Designing a minibinder against the microcompartment protein CcmK/EutM

A methionine at the very tip of the target's chain stood out in a site built largely from alanine, valine and leucine. The target was the microcompartment protein CcmK/EutM from Actinomycetes, or possibly one domain of it.

Target sequence: MMLARVTGRVWHERAVGNLDQRRLVTLQPVGETTTYVAVDLIDVSAPDLVVVAQDEAAQAAVGGDAAGIDLAVVGLVAGADAVEV

Starting binder, 81 residues: SLYSKYSPEELEEKVKKEAEELEKVGEKYKEELGLELYVDPEGVLIYIFFKKKGVSKETVYRFLDEMGPIYEKIVELKKAQ

Here is the predicted structure of the unmutated complex.
């Protein structure tokens, strides 16, 4: 599991395959510059600090046909602007 | 699963034991992080809220390092059901 900042939302008129009907967000892991795509299970938005499940844990959290899903937002850090050390 | 190693009752007991361990980790960090932890028994979804301002990034990562392996065990057991 990791901490990440929500940087945006992925919007498609229609998603392909097992991503159809799923809310997708873009993430930047804390201390990294790379942007990733994750399934959003809890309706988060930029600039929320979130907890992200990875790989098998992400697939289990998403449920159903989760093949190819490797990141899922499963938690929210309230008051997150104060987490920086 | 095509083949299950455990009976439904054995799986339920194992999942319950791991969920109790997860709750103990949540309780350990509850005051320091303002942590509220809820495990969705249907979807293996964990709701994690840190309601305290000024929480340490290191403490958050320590909590995640302790809960992560337990969460993965619950996921593995539920896939066997």
């Amino acid at each position: 599991m990791m901490l990440a900042r929500v940087t945006g939302r992925v919007w498609h008129e229609r998603a392909v395959g097992n991503l159809d009907q799923r809310r997708l967000v873009t993430l930047q892991p804390v201390g990294e510059t790379t942007t990733y795509v994750a399934v959003d299970l809890i309706d988060v938005s930029a600039p929320d600090l979130v907890v992200v499940a990875q790989d098998e844990a992400a697939q289990a959290a998403v449920g159903g046909d989760a093949a190819g899903i490797d990141l899922a937002v499963v938690g929210l850090v309230a008051g997150a602007d104060a987490v920086e050390v | 699963s095509l083949y299950s190693k455990y009976s439904p009752e054995e799986l339920e007991e194992k999942v319950k034991k791991e969920a109790e361990e997860l709750e103990k980790v949540g309780e350990k960090y509850k005051e320091e992080l303002g942590l509220e932890l809820y495990v969705d028994p249907e979807g293996v979804l964990i709701y994690i809220f840190f309601k305290k301002k000024g929480v340490s990034k290191e403490t958050v990562y320590r909590f995640l390092d302790e809960m992560g392996p337990i969460y993965e065990k619950i996921v593995e057991l539920k896939k066997a059901q």

All structures and binding effects described here were predicted, and none should be taken as a laboratory result.

In the starting model, the binder's second strand ran along the target's strand, with backbone hydrogen bonds from binder Ile48 to target Leu76 and from binder Phe50 to target Ala78. The binder's second helix lay across target Met1, Leu3, Val51, Ala57 and Ala60. Each variant was made from the best design so far and compared with it.

(1) L64K underperformed the starting design in silico. Leu64, on the binder's second helix, had rested against target Leu3 and Val51, and with lysine the complex could not be modelled reliably. Those nonpolar neighbours offered a charge no partner, which probably explains the loss.

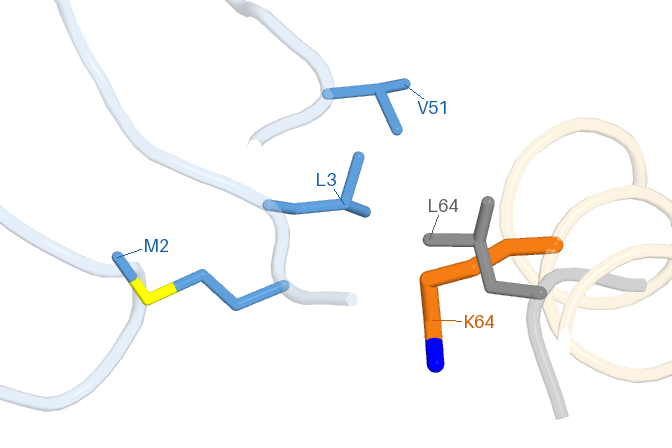
L64K beside target Met2, Leu3 and Val51, with the old side chain in gray, the new one in orange and target residues in blue. Each close-up shows one of several predicted models, with close polar atoms joined by dashes; the description keeps to bonds found in a majority of the models.

(2) V44A+I48T+F50Y also underperformed, and its placement was uncertain. On the binder's strand, Val44 had grazed target Ala61, Ile48 had paired with Leu76, and Phe50 had covered Val77 while bonding to Ala78. Two new hydroxyls may have suited this oily surface poorly, but the swaps could not be judged separately.

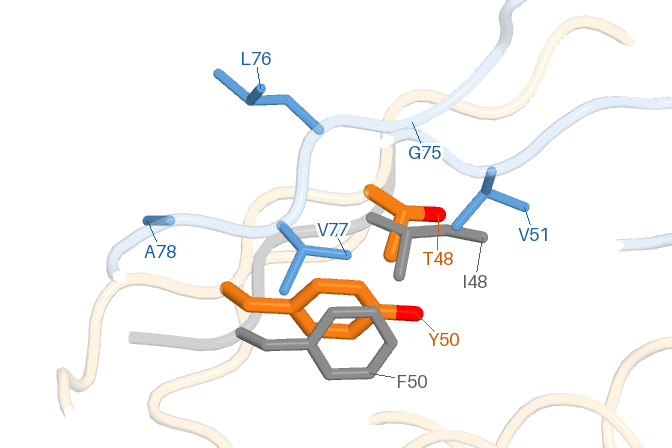
F50Y and I48T with target Val51, Gly75, Leu76, Val77 and Ala78.

(3) G43I+K53R performed about level with the starting design and was not kept. In the binder's loops, Ile43 brushed target Ala60, where glycine had made no lasting contact. Lys53 had only skimmed target Ala82, whereas arginine lay against Gly79 and formed a salt bridge with Asp81. The added contacts brought no net predicted benefit, perhaps because water competes for exposed charges.

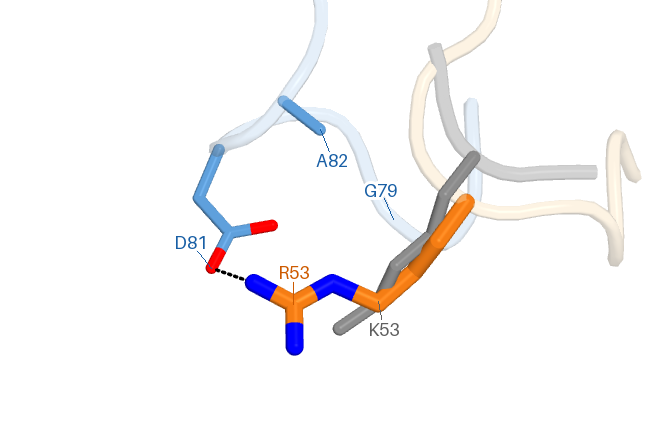
K53R with target Gly79, Asp81 and Ala82.

(4) L45A+K52R outperformed the starting design in silico and became the best design so far. Binder Leu45 had pressed its branched side chain against target Leu41 and Val74, and alanine gave up those contacts. Loop position 52 had no stable contact with either side chain. The contacts therefore did not explain the gain, although a smaller residue may have let the strand settle differently.

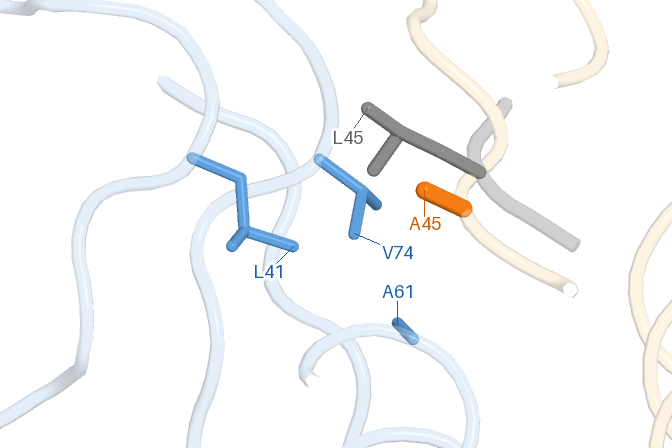
L45A with target Leu41, Ala61 and Val74.

(5) With F50Y+K51R, the design underperformed by a wide margin and had no dependable binding position. Binder Phe50 had sat on target Val77, while Lys51 had made no persistent contact. That cast more suspicion on the tyrosine, though this pair could not prove it.

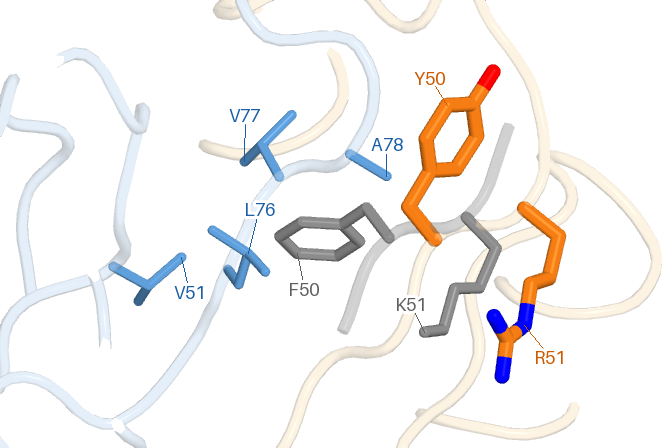
F50Y and K51R, with the variant laid onto the earlier design's pose, near target Val51, Leu76, Val77 and Ala78.

(6) F49L+F50N+G54Q underperformed severely, again without a trustworthy complex. The binder's two phenylalanines had covered target Leu76 and Val77, and loop Gly54 had lightly touched Ala82. Removing both rings, one for a small polar amide, plausibly left too little nonpolar surface. Glutamine may also have restricted the loop.

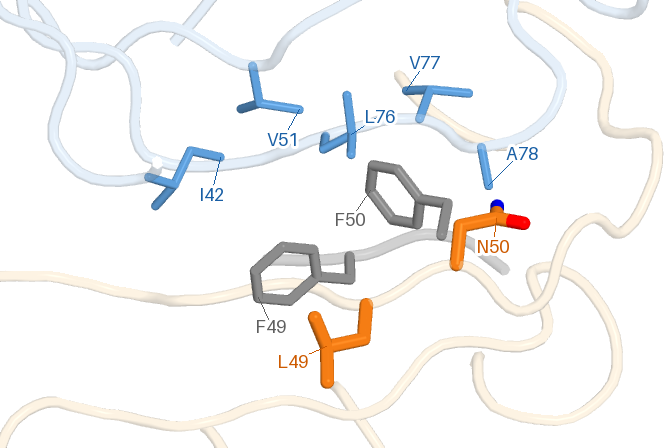
F50N and F49L, with the variant laid onto the earlier design's pose, near target Ile42, Val51, Leu76, Val77 and Ala78.

(7) A large drop followed Y47M+L64W+V75I, which underperformed and could not be placed with confidence. Binder Tyr47 had met target Ile42, while helix residues Leu64 and Val75 had met Val51 and Ala60. All three replacements were hydrophobic, so shape was a likelier problem than polarity: the larger helix residues may have crowded the target.

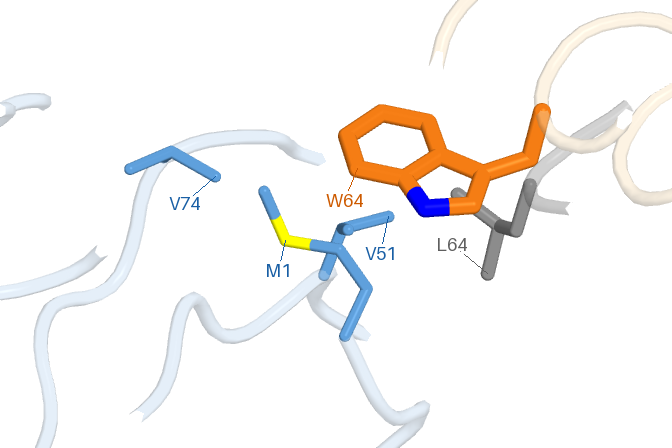
L64W with target Met1, Val51 and Val74.

(8) I46V+Y61L+Y71V greatly underperformed the best design so far, leaving the binder's position unresolved. Binder Ile46 had just reached target Val74. On the helix, Tyr61 had leaned on target Leu3 and hydrogen-bonded to its backbone, and Tyr71 had lain against Met1. Every swap shortened a side chain, and leucine could not supply the hydroxyl's bond, so several losses may have added up.

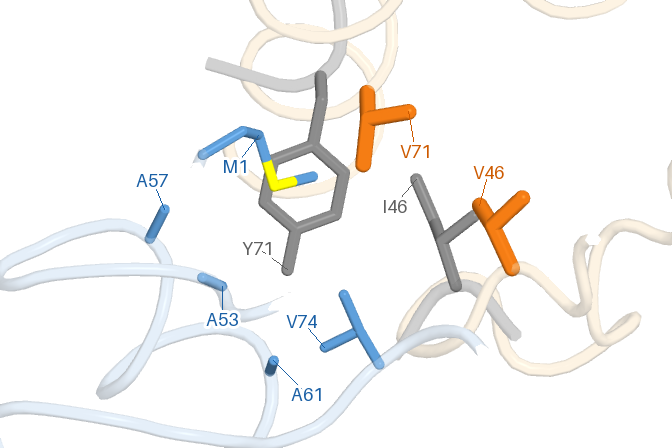
Y71V and I46V with target Met1, Ala53, Ala57, Ala61 and Val74.

(9) F50Y alone underperformed in silico. The binder's phenylalanine had contacted target Val77, and adding a single hydroxyl left no reliable complex. Burying that group without a hydrogen-bond partner was a plausible cost. The drop was smaller than in variant 5, suggesting that K51R had added harm there.

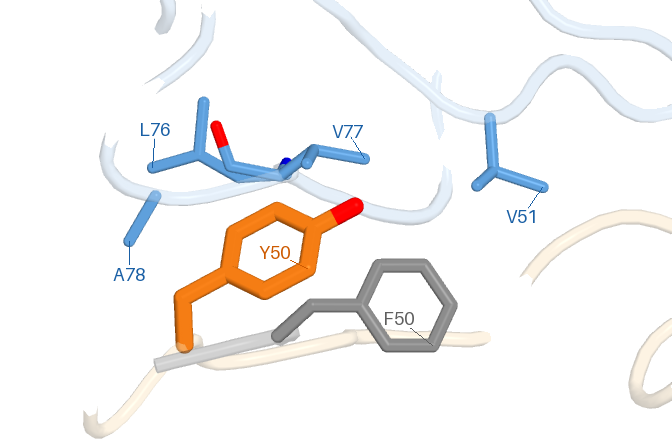
F50Y, with the variant laid onto the earlier design's pose, near target Val51, Leu76, Val77 and Ala78.

(10) V44A+F49N+F50W outperformed the best design so far by a wide margin and replaced it. Where binder Phe50 had reached only target Val77, tryptophan spanned Leu3, Val77, Ala82 and Val83 and made a backbone hydrogen bond to Ala78. The other swaps shed contacts: Ala44 left target Ala60 and Ala61 and merely grazed Val74, and Asn49 left Leu76 and grazed Ala78. The binder's helix contacts shifted too. Leu64 gained target Met2 and Tyr71 gained Ala53 and Ala61, while Val60 and Tyr61 lost Leu3 and Lys57 lost Val30. The broad indole ring seemed the likeliest source of the gain, but three swaps had arrived together.

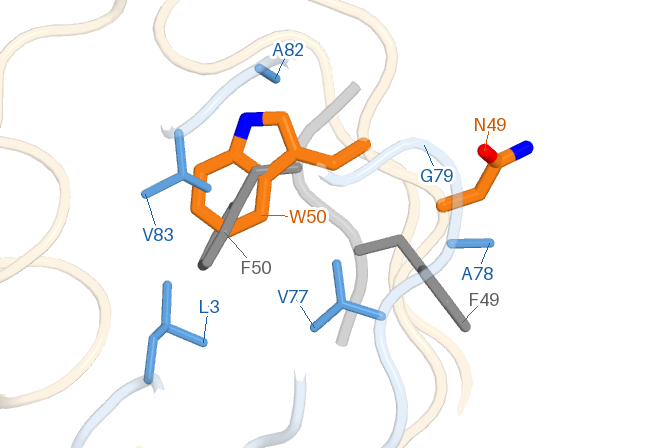
F50W and F49N, with the old binder laid onto the new pose, near target Leu3, Val77, Ala78, Gly79, Ala82 and Val83.

(11) A45G+I46V+V75T underperformed heavily and yielded no convincing complex. Binder Ala45 had skimmed target Ile42 and Val74, Ile46 had made backbone bonds to Val74 and Leu76, and Val75 had rested on Ala60 and Ala61. Glycine could have loosened the pairing strand, and threonine would have brought a hydroxyl to two methyl groups.

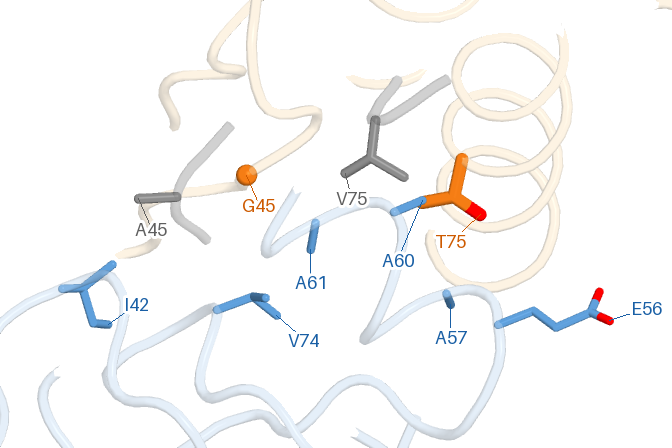
V75T and A45G with target Ile42, Glu56, Ala57, Ala60, Ala61 and Val74.

(12) For W50L+K53H, the predicted underperformance was large. Binder Leu50 kept target Val77 and the Ala78 backbone bond but lost Leu3, Ala82 and Val83. His53 kept Ala82 but lost the lysine's contact with Asp81. On the helix, Leu64 lost target Met2 and Tyr71 lost Ala53 and Ala61. New contacts from binder Val55 to target Val83 and Glu84, and from Lys57 to Val30, apparently did not compensate.

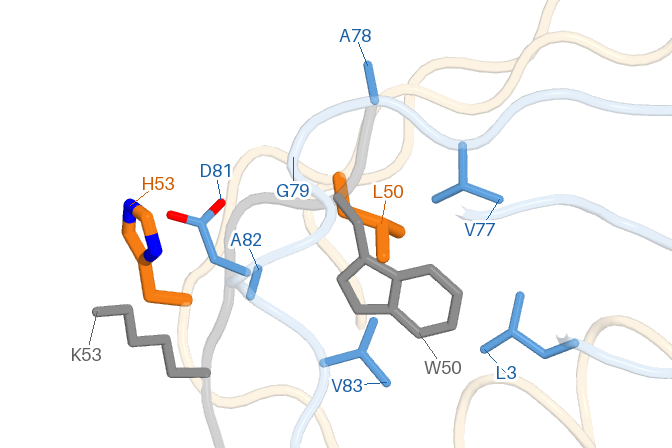
W50L and K53H with target Leu3, Val77, Ala78, Gly79, Asp81, Ala82 and Val83.

(13) W50L by itself underperformed, though less steeply. Leucine again held only target Val77 and the Ala78 bond, and the binder's helix lost contacts with Met1, Met2 and Ala53. Binder Asn49 settled against Ala78, and Gly54 and Val55 bonded to the backbone of Ala82. This variant isolated tryptophan's advantage over leucine, which probably came from its greater reach across the nonpolar patch.

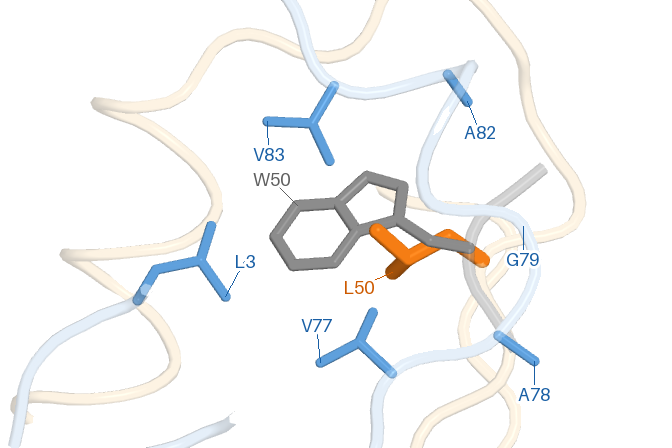
W50L with target Leu3, Val77, Ala78, Gly79, Ala82 and Val83.

(14) W50L+K53M underperformed sharply in silico. Leu50 showed the same reduced footprint, and binder Met53 touched target Ala82 but not Asp81. The binder's loop gained backbone bonds to Ala82 and Glu84, while its helix lost Met2, Ala53 and Ala61. Both replacements of Lys53 had thus deepened the W50L loss, suggesting that a positive charge near Asp81 helped.

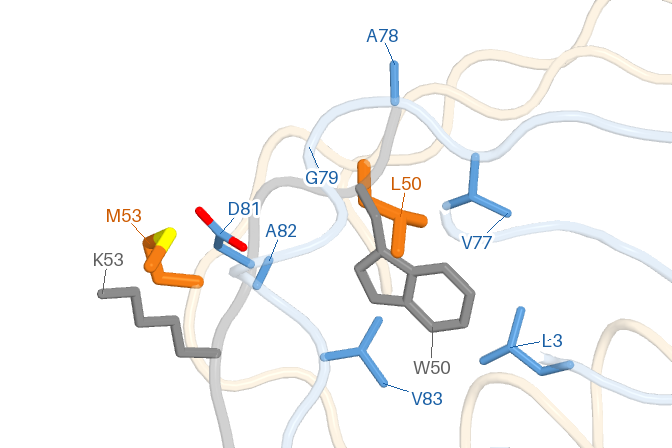
W50L and K53M with target Leu3, Val77, Ala78, Gly79, Asp81, Ala82 and Val83.

(15) W50Y+R52E underperformed by a large margin, with no secure placement. Binder Trp50 had bridged target Leu3, Val77, Ala82 and Val83, and Arg52 had brushed Ala82. Tyrosine's hydroxyl may again have been unwelcome, and glutamate may have been repelled by nearby target Asp81.

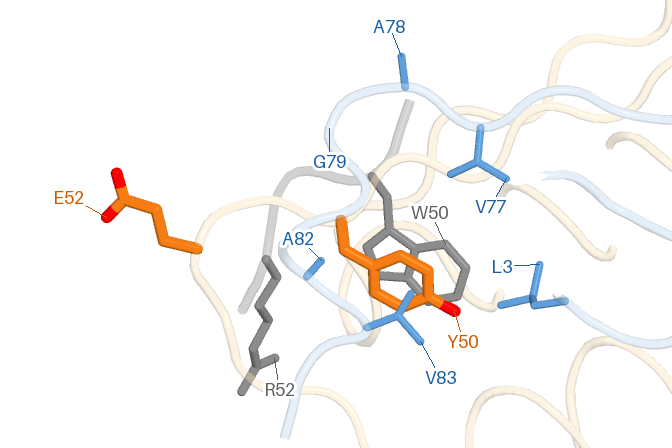
W50Y and R52E, with the variant laid onto the earlier design's pose, near target Leu3, Val77, Ala78, Gly79, Ala82 and Val83.

(16) The single swap Y71T was enough to underperform drastically. From the binder's helix, Tyr71 had spread over target Met1, Ala53, Ala61 and Val74, and with threonine the complex became uncertain. A short side chain presumably could not fill that space, which also fitted the result with valine in variant 8.

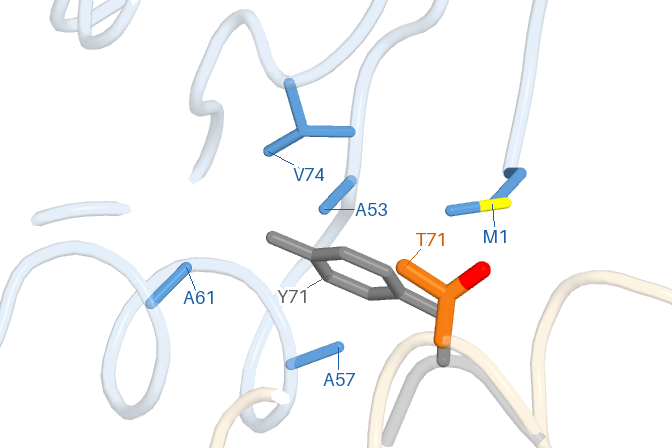
Y71T, with the variant laid onto the earlier design's pose, near target Met1, Ala53, Ala57, Ala61 and Val74.

(17) A45S+I46T+E76I strongly underperformed and had no well-defined position on the target. Binder Ala45 had lightly met target Ile42 and Val74, Ile46 had paired with Val74 and Leu76, and Glu76 had grazed Ala60. Threonine generally suits strands, so two hydroxyls beside a nonpolar surface seemed a likelier cause than backbone preference, though E76I could have contributed.

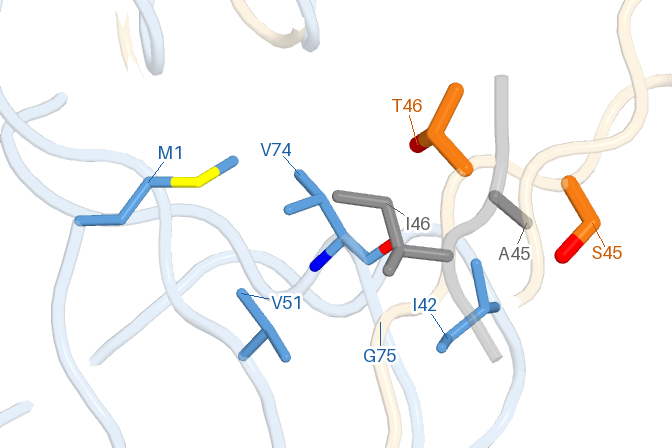
I46T and A45S, with the variant laid onto the earlier design's pose, near target Met1, Ile42, Val51, Val74 and Gly75.

(18) G43A outperformed the best design so far in silico and was kept. Neither residue at this binder loop position held a steady contact, and binder Tyr71 even lost target Ala61, so the contacts offered no explanation. Alanine may have stiffened the turn leading into the pairing strand.

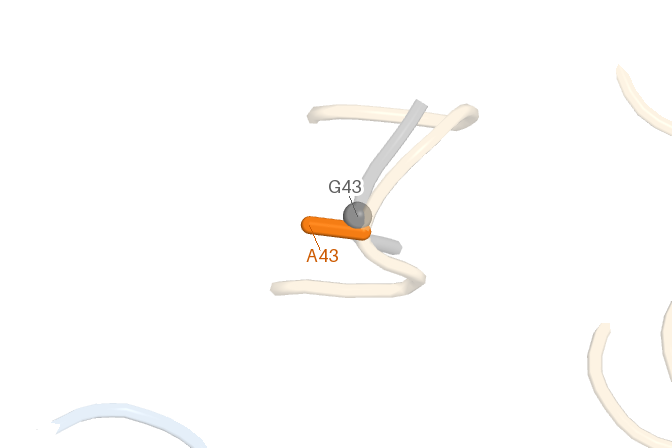
G43A, with no target residue close enough to be drawn.

The best design overall was variant 18, carrying G43A+V44A+L45A+F49N+F50W+K52R. It far outperformed the starting design in silico, and its interface was predicted with confidence.

Final sequence: SLYSKYSPEELEEKVKKEAEELEKVGEKYKEELGLELYVDPEAAAIYINWKRKGVSKETVYRFLDEMGPIYEKIVELKKAQ

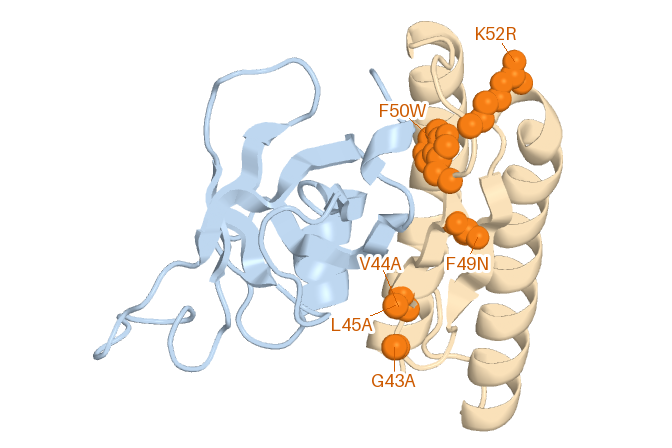
The whole final complex, with the target pale blue, the binder pale orange and side chains that differ from the start as orange spheres.

The predictions favored a paired strand flanked by well-fitted nonpolar side chains. Binder Ile46, Ile48 and Trp50 made the backbone bonds to target Val74, Leu76 and Ala78, with Tyr47 covering Leu76. Position 50 did best with tryptophan, broad enough to join target Leu3, Val77 and Val83. On the binder's helix, the models favored leucine at 64 against target Met1, Met2 and Leu3, and a large ring at 71 against Met1, Ala53 and Val74. Binder Met67 on target Met1 and Val75 on Ala60 and Ala61 extended that face. Alanines served at binder positions 43 to 45, and a positive residue at 53 appeared useful.

The clearest things to avoid, according to the predictions, were lysine at binder position 64, tyrosine or leucine at 50, and threonine at 71. Hydroxyls at 45, 46, 48 and 75 were also suspect, although they were only tried alongside other swaps.